Side-chain swaps in an antibody Fv against a cupin domain protein

The target was a cupin type-2 domain-containing protein from Chromatiaceae.

Target sequence: MQESDWKVFQLDELLAKVERNGVTFREFLRTPSLSCSIYHLPVGSKDMASAHEEDELYLVLEGKGQLRIGETEHRVQQGTLMYVHAACDHAFFDIQEDLTVLAFFGSPVLEIGRGHRYRHGQRHGAGAEIED

Starting Fv, numbered sequentially along each chain: VH: EVQLVQSGAEVKKPGESLKISCKGSGYTSTNYNIGWVRQMPGKGLEWMGIINFWESNTRYSPSFQGQVTISADKSITTAYLQWSSLKASDTAMYYCARFHFRRAYVNIHWGQGTLVTVSS VL: DIVMTQTPLSSPVTLGQPASISCRSSQSLDEEFVYEELYWLQQRPGQPPRLLIYENSKRYSGVPDRFSGSGAGTDFTLKISRVEAEDVGVYYCMQQEDFLFTFGGGTKVEIK

Folding the sequences together gives this model.
């Protein structure tokens, strides 16, 4: 964090600024260790996001659809909270009601000792490229 | 080492179809998007569109919507740019670029470019 | 769609003198989001573009500190404090919003 030690956000104020006519991804907090975004997917839209090296939490604020995680599919709706491990492939699909998601992305915690590592998952055994 | 290798230069006539490729290596294809950029002779850069490899979902810049087709084959980490009927005005250098949707600034890689020449 | 307008189109400079490149967006970039997703790219002759500046003012790894970005709202500037021979090329601003990208028209920097 660069300019201040804290920030306070009002979710309804952030949501009022999200354009709802198309797929939008609006990051409102970015620090060295985490980021926060609002992700909006109208009915009939397609998810443009991809897997990445951070663990994620998704909180569905409104709407209905499905989330594919690896080979599994999960119905999502307002109040659904989902954890997705780093590098685990996932995508929202079958958007039945305009979907609005609060997304958190975090860096791995430091290792406890040298024998334990925060692991990097890979889909289908492909080589990994670790990005910040 | 991350590399994007584009198919070779093309000389075509108006009305012909064309599909050029951008093959990536050294990374996991489904973790990234590939975008296509046009640079007409002596002109600036123009974004054409992007593709997500995991779902093969695309987003086109408005001026290119319906003008080209972007596709991918994630099993060989390859993105494609395709015209059904070339015009002389499609003469340009075409670049592919790999980027992450959240952190594009950290890991942009560019292909070497594919020169497409369309003339009678 | 957001239009990015660059000036000047060409900036001939004497070695060691500063250069300043302007980029104006057709819409204000929203400060309450990290939408200062304004980037500066350099394209040397015969080469693909490369990233210089991200988030308006942050230098990409390996970029010399003679390059700096600044601005807010609709008006953004790339400055080169002392132009070197290797700085010859075309510079582009670029913005990203909601998986859509647009470039400025480019500014050619050349040694006179």
């Amino acid at each position: 964090m660069q300019e201040s030690d804290w920030k306070v956000f009002q979710l309804d104020e952030l949501l009022a600024k999200v354009e709802r006519n198309g797929v939008t991804f609006r990051e409102f907090l970015r620090t060295p260790s985490l980021s926060c975004s609002i992700y909006h997917l109208p009915v009939g839209s397609k998810d443009m996001a991809s897997a990445h090296e951070e663990d994620e939490l998704y909180l569905v604020l409104e709407g209905k659809g499905q989330l594919r995680i690896g080979e599994t599919e999960h119905r999502v709706q307002q109040g659904t909270l989902m954890y997705v491990h780093a590098a685990c492939d996932h995508a929202f699909f079958d958007i039945q009601e305009d979907l609005t998601v609060l997304a958190f992305f975090g860096s791995p915690v430091l290792e406890i000792g040298r024998g334990h590592r925060y692991r990097h998952g890979q889909r289908h055994g492909a080589g990994a490229e670790i990005e910040d | 080492e991350v590399q994007l290798v584009q198919s070779g230069a093309e000389v075509k006539k108006p009305g012909e179809s064309l599909k050029i490729s951008c093959k990536g290596s050294g990374y996991t294809s489904t973790n990234y998007n590939i975008g296509w950029v046009r640079q007409m002779p002596g002109k600036g850069l123009e974004w054409m569109g992007i593709i997500n490899f995991w779902e093969s979902n695309t987003r086109y810049s408005p001026s290119f919507q319906g003008q080209v087709t972007i596709s991918a084959d994630k099993s060989i980490t390859t993105a494609y740019l395709q015209w059904s009927s070339l015009k002389a005005s499609d003469t340009a250098m075409y670049y592919c670029a790999r980027f992450h949707f959240r952190r594009a600034y950290v890991n942009i890689h560019w292909g070497q470019g594919t020169l497409v020449t369309v003339s009678s | 769609d957001i239009v990015m307008t660059q000036t000047p189109l060409s900036s001939p400079v004497t070695l060691g003198q500063p250069a300043s490149i302007s980029c104006r967006s057709s819409q204000s970039l929203d400060e309450e989001f990290v939408y200062e997703e304004l980037y500066w790219l350099q394209q040397r002759p015969g080469q693909p573009p490369r990233l210089l500046i991200y988030e308006n003012s942050k230098r990409y790894s390996g970029v010399p500190d003679r390059f700096s970005g600044s601005g807010a709202g609709t008006d953004f500037t790339l400055k080169i404090s002392r132009v070197e021979a290797e700085d010859v090329g075309v510079y582009y601003c670029m913005q990203q919003e909601d998986f859509l990208f647009t470039f400025g028209g480019g500014t050619k920097v050349e040694i006179k």

All structures and effects on binding described here were computed by a structure prediction model, and none was measured at the bench.

Round 1. Lysine in place of heavy-chain Asn107 left predicted binding about the same, so the starting design remained the reference. Neither side chain at this CDR-H3 position held a steady contact. Nearby, heavy-chain Arg102 gained a salt bridge to target Glu27 while heavy-chain Arg103 lost its bridge to target Glu54, changes that may have offset each other.

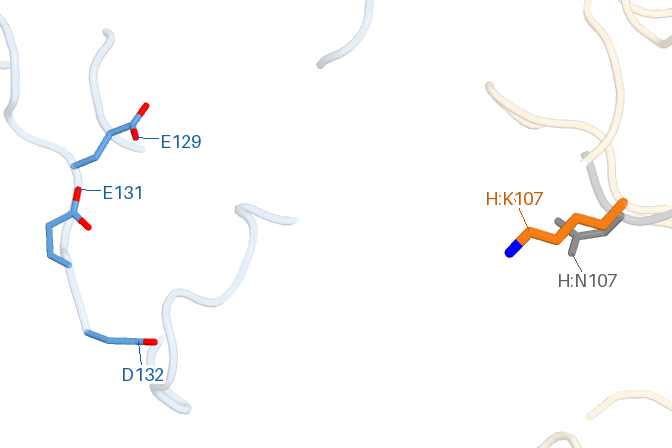
Lysine (orange) in place of heavy-chain Asn107 (gray), with target Glu129, Glu131 and Asp132 in blue. Only one of the repeated predictions is pictured each time, with dashes for its possible hydrogen bonds; the description keeps to bonds found in a majority of the models.

Round 2. Histidine in place of heavy-chain Tyr27, glutamine in place of heavy-chain Asn33 and tyrosine in place of light-chain Val34 made a far poorer predicted binder, which could not be placed reliably on the target. Val34 had paired its backbone with target Glu27 and packed along that strand through Arg30. Tyr27 had rested against target Glu129, while Asn33 only grazed the surface. A bulky tyrosine may have crowded the strand, but no swap could be singled out.

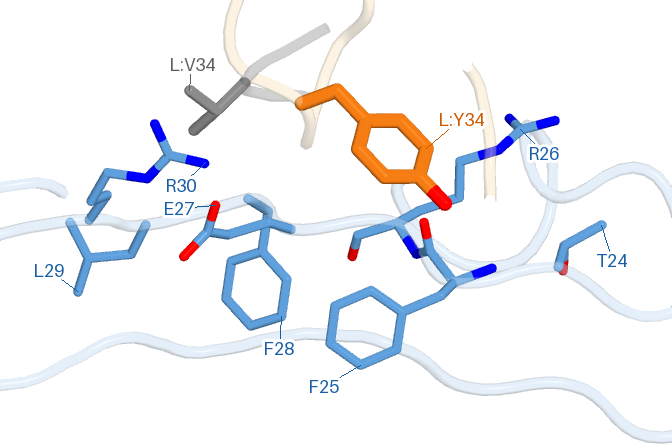
Tyrosine in place of light-chain Val34, overlaid on the reference pose beside target Thr24 through Arg30.

Round 3. Serine in place of heavy-chain Asn107 was expected neither to help nor to hurt, and was not kept. Like asparagine and lysine, serine found no lasting partner. Added packing elsewhere, including heavy-chain Phe101 against target Phe105, brought no evident benefit.

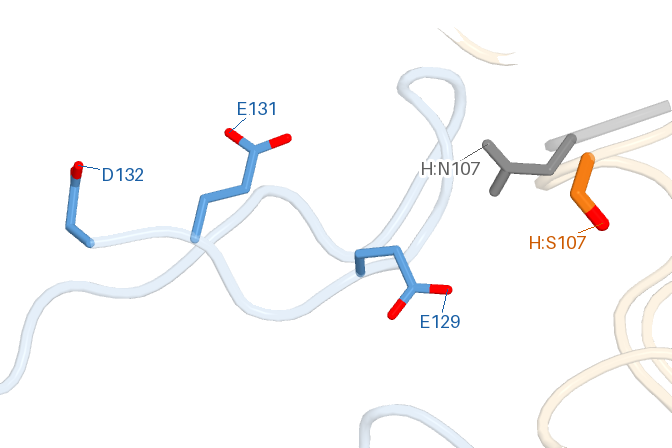
Serine in place of heavy-chain Asn107, with target Glu129, Glu131 and Asp132.

Round 4. The heavy chain received phenylalanine in place of Arg59, histidine in place of Phe101 and lysine in place of Arg102, a set expected to hurt greatly. No dependable pose emerged. In the reference, Arg59 had hydrogen-bonded to the backbone of target Val23, and both CDR-H3 residues had leaned on target Phe25. Arg102 also had a hydrogen bond to target Ser35 and a salt bridge to target Glu54. Lysine keeps the charge but lacks arginine's flat guanidinium group, and histidine is more polar than phenylalanine, so either could have contributed.

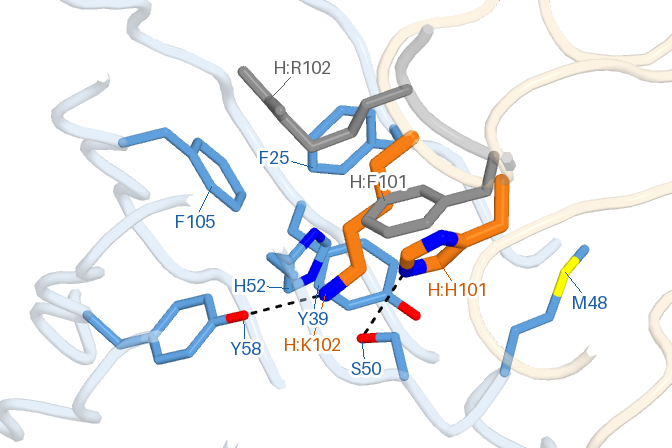
Lysine in place of heavy-chain Arg102 and histidine in place of Phe101, with target Phe25, His52 and Phe105.

Round 5. With aspartate in place of heavy-chain Glu55, the Fv was a much poorer predicted binder and had no trustworthy pose. This CDR-H2 glutamate had formed a salt bridge with target Arg68 and touched target Ala91. Aspartate carries the same charge on a side chain one methylene shorter, which suggested that reach mattered here.

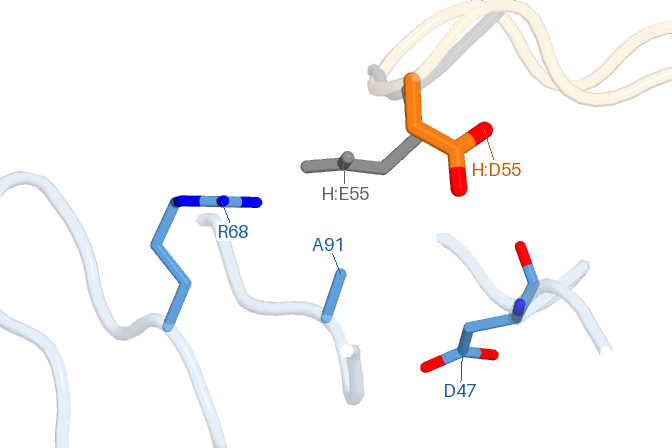
Aspartate in place of heavy-chain Glu55, overlaid on the reference pose with target Asp47, Arg68 and Ala91.

Round 6. Asparagine in place of heavy-chain Tyr32 gave a poorer predicted binder and was dropped. The CDR-H1 tyrosine had only brushed target Ser50, Glu129 and Glu131, and asparagine still brushed Ser50. The clearer losses lay elsewhere: heavy-chain Arg59 let go of target Val23 and Met48, and heavy-chain Phe101 left target Ala49. The ring may have supported the neighboring loops.

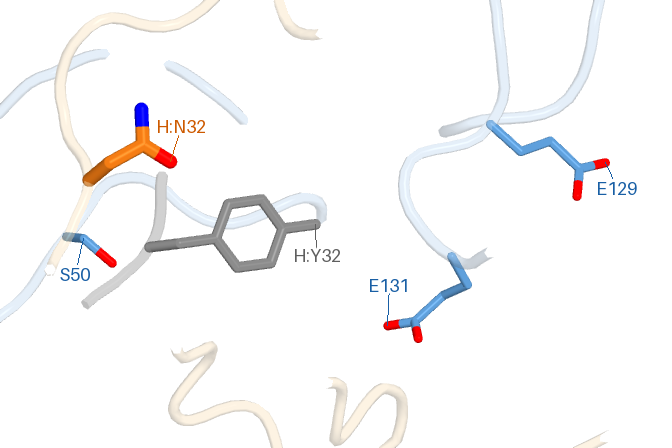
Asparagine in place of heavy-chain Tyr32, with target Ser50, Glu129 and Glu131.

Round 7. Glutamine in place of light-chain Glu97 gave a better predicted binder, which became the reference. The CDR-L3 glutamate had made a salt bridge with target Arg26, whereas glutamine simply packed against it. That change alone did not explain the gain. Since light-chain Asp98 already paired with Arg26, a second, adjacent acid was perhaps more costly than useful.

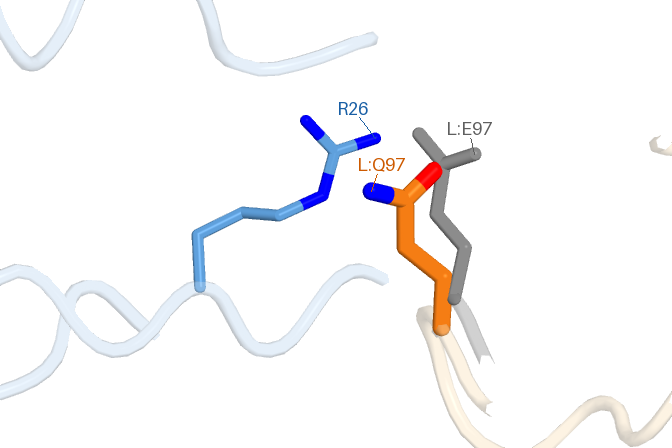
Glutamine in place of light-chain Glu97, with target Arg26.

Round 8. Tryptophan in place of heavy-chain Ile51, tyrosine in place of heavy-chain Asn57 and glutamate in place of light-chain Phe99 were together expected to hurt severely, and left the pose uncertain. Phe99 had nestled among target Val23, Phe25, Tyr39, Met48 and Ala49, a largely nonpolar patch likely to disfavor a charge. However, Asn57 had hydrogen-bonded to the backbone of target Asp47, and tryptophan added bulk where Ile51 scarcely met the target, so the cause could have been shared.

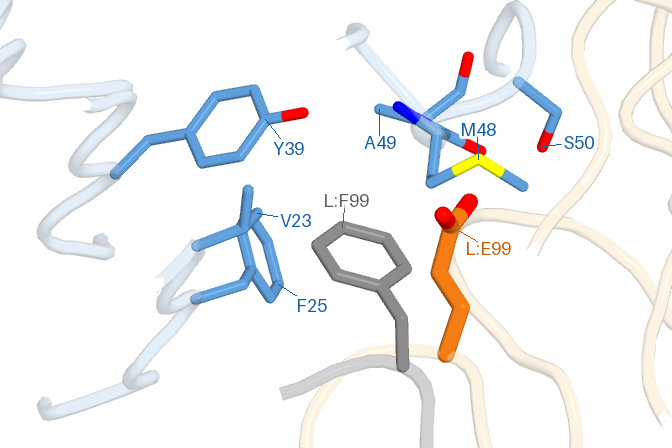
Glutamate in place of light-chain Phe99, overlaid on the reference pose with target Val23, Phe25, Tyr39 and Met48.

Round 9. Arginine in place of heavy-chain Thr28 was expected to help, and joined light-chain Gln97 in the reference. Threonine had made no stable contact from this CDR-H1 position. Arginine reached target Asp89 for a salt bridge and hydrogen-bonded to the backbone of target Ala87, while heavy-chain Asn31 gained packing against target Ala51. Length and positive charge probably both counted.

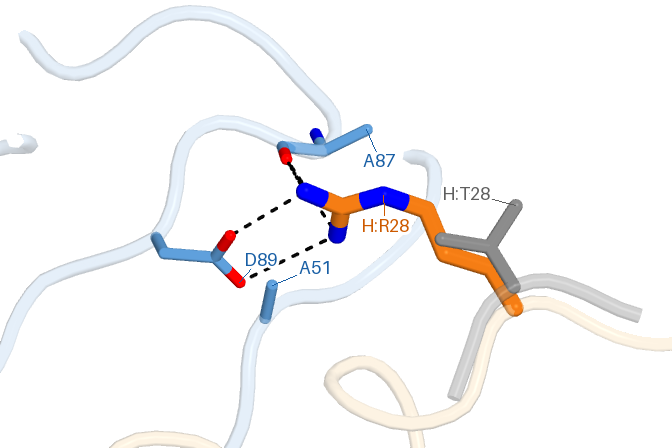
Arginine in place of heavy-chain Thr28, with target Ala51, Ala87 and Asp89.

Round 10. Phenylalanine in place of heavy-chain Trp54 made little difference to predicted binding, and the reference stood. Both rings lay against target Asp89 and His90, with phenylalanine trading target Gly70 for Arg68 and Ala91. Light-chain Glu32 also lost its packing with target Lys17. Either aromatic seemed adequate at this CDR-H2 position.

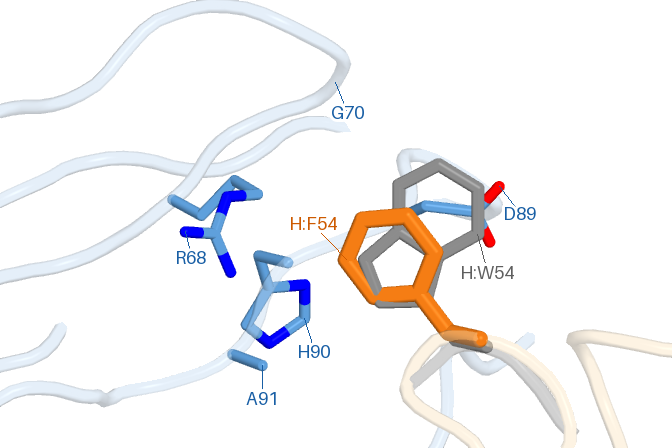
Phenylalanine in place of heavy-chain Trp54, with target Arg68, Gly70, Asp89, His90 and Ala91.

Round 11. On the heavy chain, tyrosine in place of Asn33, leucine in place of Phe101 and lysine in place of Arg102 produced a far poorer predicted binder. Tyrosine preserved a hydrogen bond to the backbone of target Met48, but neither new CDR-H3 residue held on to target Phe25 or anything else. The pose shifted: heavy-chain Arg103 met target Pro32 and Leu34, while heavy-chain Arg28 and Thr30 lost hydrogen bonds. Losing the CDR-H3 anchor was a plausible cause, though no swap was isolated.

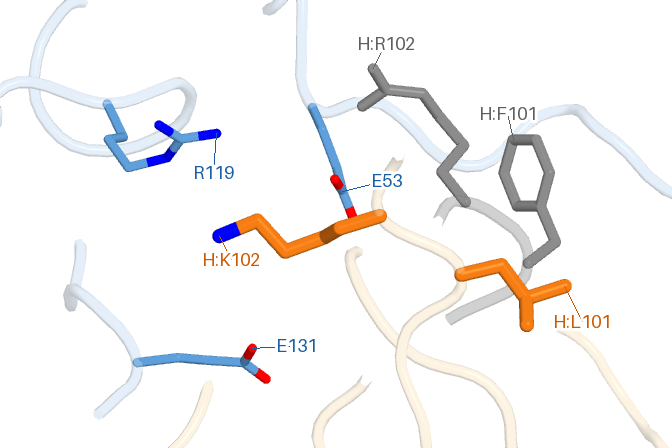
Lysine in place of heavy-chain Arg102 and leucine in place of Phe101, with the reference overlaid on the new pose near target Glu53, Arg119 and Glu131.

Round 12. Tyrosine in place of heavy-chain Arg103 was expected to hurt and was set aside. Arginine had lain against target Arg30 despite their like charges, whereas tyrosine packed against target Glu54 and hydrogen-bonded to it. That looked favorable locally, but heavy-chain His100 lost its hydrogen bond to target Ser50, hinting that the ring disturbed the rest of CDR-H3.

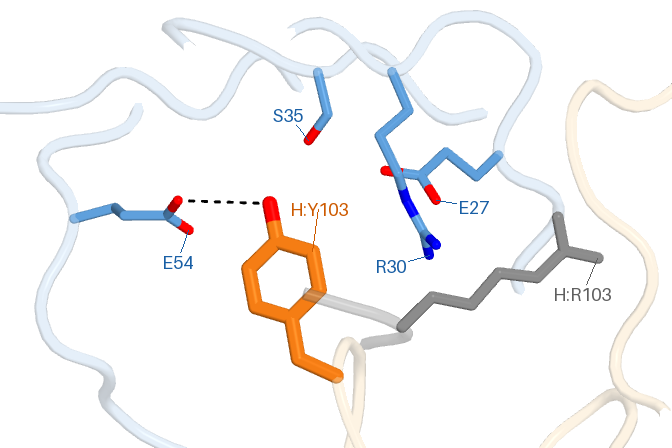
Tyrosine in place of heavy-chain Arg103, with target Glu27, Arg30, Ser35 and Glu54.

Round 13. Phenylalanine in place of heavy-chain Trp54, proline in place of heavy-chain Arg103 and tyrosine in place of light-chain Glu37 made a better predicted binder, and all three entered the reference. Phe54 repeated its contacts from round 10. Pro103 settled against target Phe25, removing a positive charge from beside target Arg30. Tyr37 just skimmed target Glu27, where the old glutamate had no steady partner. Because Phe54 alone had been neutral, the gain probably came from one or both of the other swaps, or from the combination.

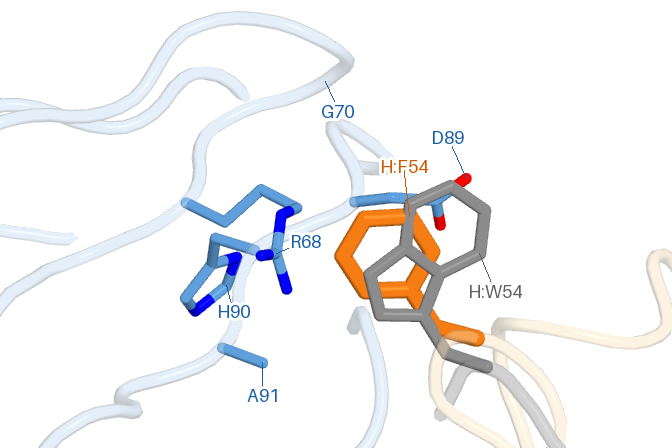
Phenylalanine in place of heavy-chain Trp54, beside target Arg68, Asp89, His90 and Ala91.

Round 14. Proline in place of heavy-chain Arg102 yielded a poorer predicted binder, so arginine stayed. Proline still touched target Phe25 and Phe105 and added His52, but it gave up the hydrogen bond to target Ser35 and the salt bridge to target Glu54. Heavy-chain His100 and Phe101 also lost hold of target Ser50. Packing apparently could not replace the polar contacts, and proline may also have reshaped the loop.

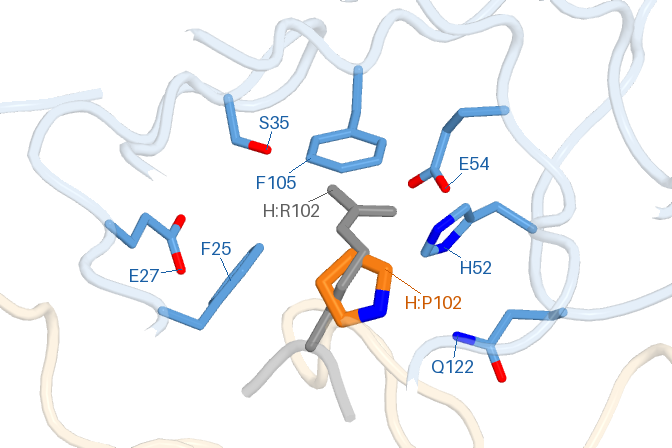
Proline in place of heavy-chain Arg102, with target Phe25, Ser35, His52, Glu54 and Phe105.

Round 15. Glutamate in place of light-chain Asp30 left predicted binding essentially unchanged and was not adopted. The CDR-L1 aspartate had only a glancing contact with target Lys17, and glutamate made no steady one, so there was probably little to lose.

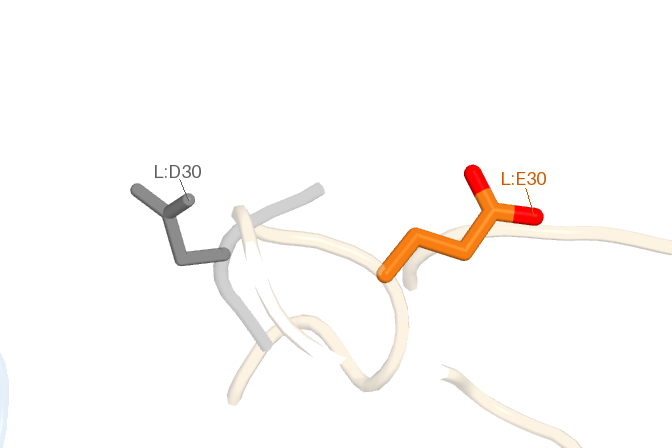
Glutamate in place of light-chain Asp30, with the reference overlaid on the new pose and no target residue near enough to draw.

The best design overall was the reference from round 13, a far better predicted binder than the start, with a confidently modelled interface. It carried heavy-chain Arg28, Phe54 and Pro103, and light-chain Tyr37 and Gln97.

Final Fv: VH: EVQLVQSGAEVKKPGESLKISCKGSGYRSTNYNIGWVRQMPGKGLEWMGIINFFESNTRYSPSFQGQVTISADKSITTAYLQWSSLKASDTAMYYCARFHFRPAYVNIHWGQGTLVTVSS VL: DIVMTQTPLSSPVTLGQPASISCRSSQSLDEEFVYEYLYWLQQRPGQPPRLLIYENSKRYSGVPDRFSGSGAGTDFTLKISRVEAEDVGVYYCMQQQDFLFTFGGGTKVEIK

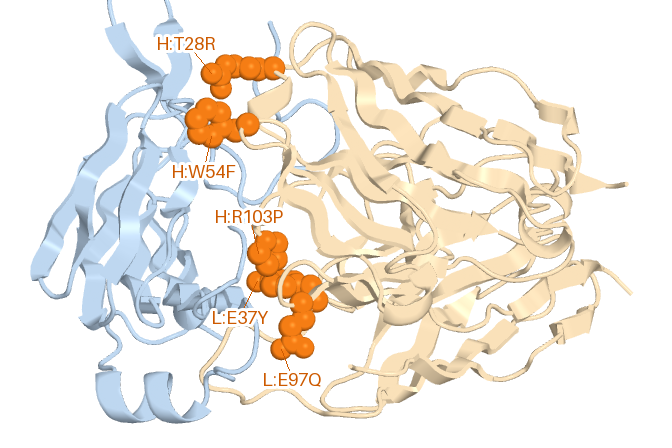
The final complex, with the target in pale blue, the Fv in pale orange and the side chains that differ from the start as orange spheres.

Against this target, the predictions favored nonpolar cover over target Phe25, supplied by heavy-chain Phe101 and Pro103 and light-chain Phe99. Beside it they favored heavy-chain Arg102, which combined packing with polar bonds to target Ser35 and Glu54. Around target Arg68 and Asp89, the preferred heavy-chain residues were long and oppositely charged to their partners, Glu55 and Arg28 respectively, with an aromatic ring at position 54. Along the target strand from Thr24 to Phe28, light-chain Phe33, Val34 and Asp98 provided packing, backbone hydrogen bonds and a salt bridge to target Arg26, with neutral glutamine preferred at light-chain position 97.

On the heavy chain, the predictions disfavored shortening Glu55, trading the ring of Tyr32 for asparagine, proline at 102 and tyrosine at 103. Lysine at heavy-chain 102, replacement of heavy-chain Phe101, extra bulk at light-chain 34 and an acid at light-chain 99 also looked risky, though that evidence came only from combined swaps.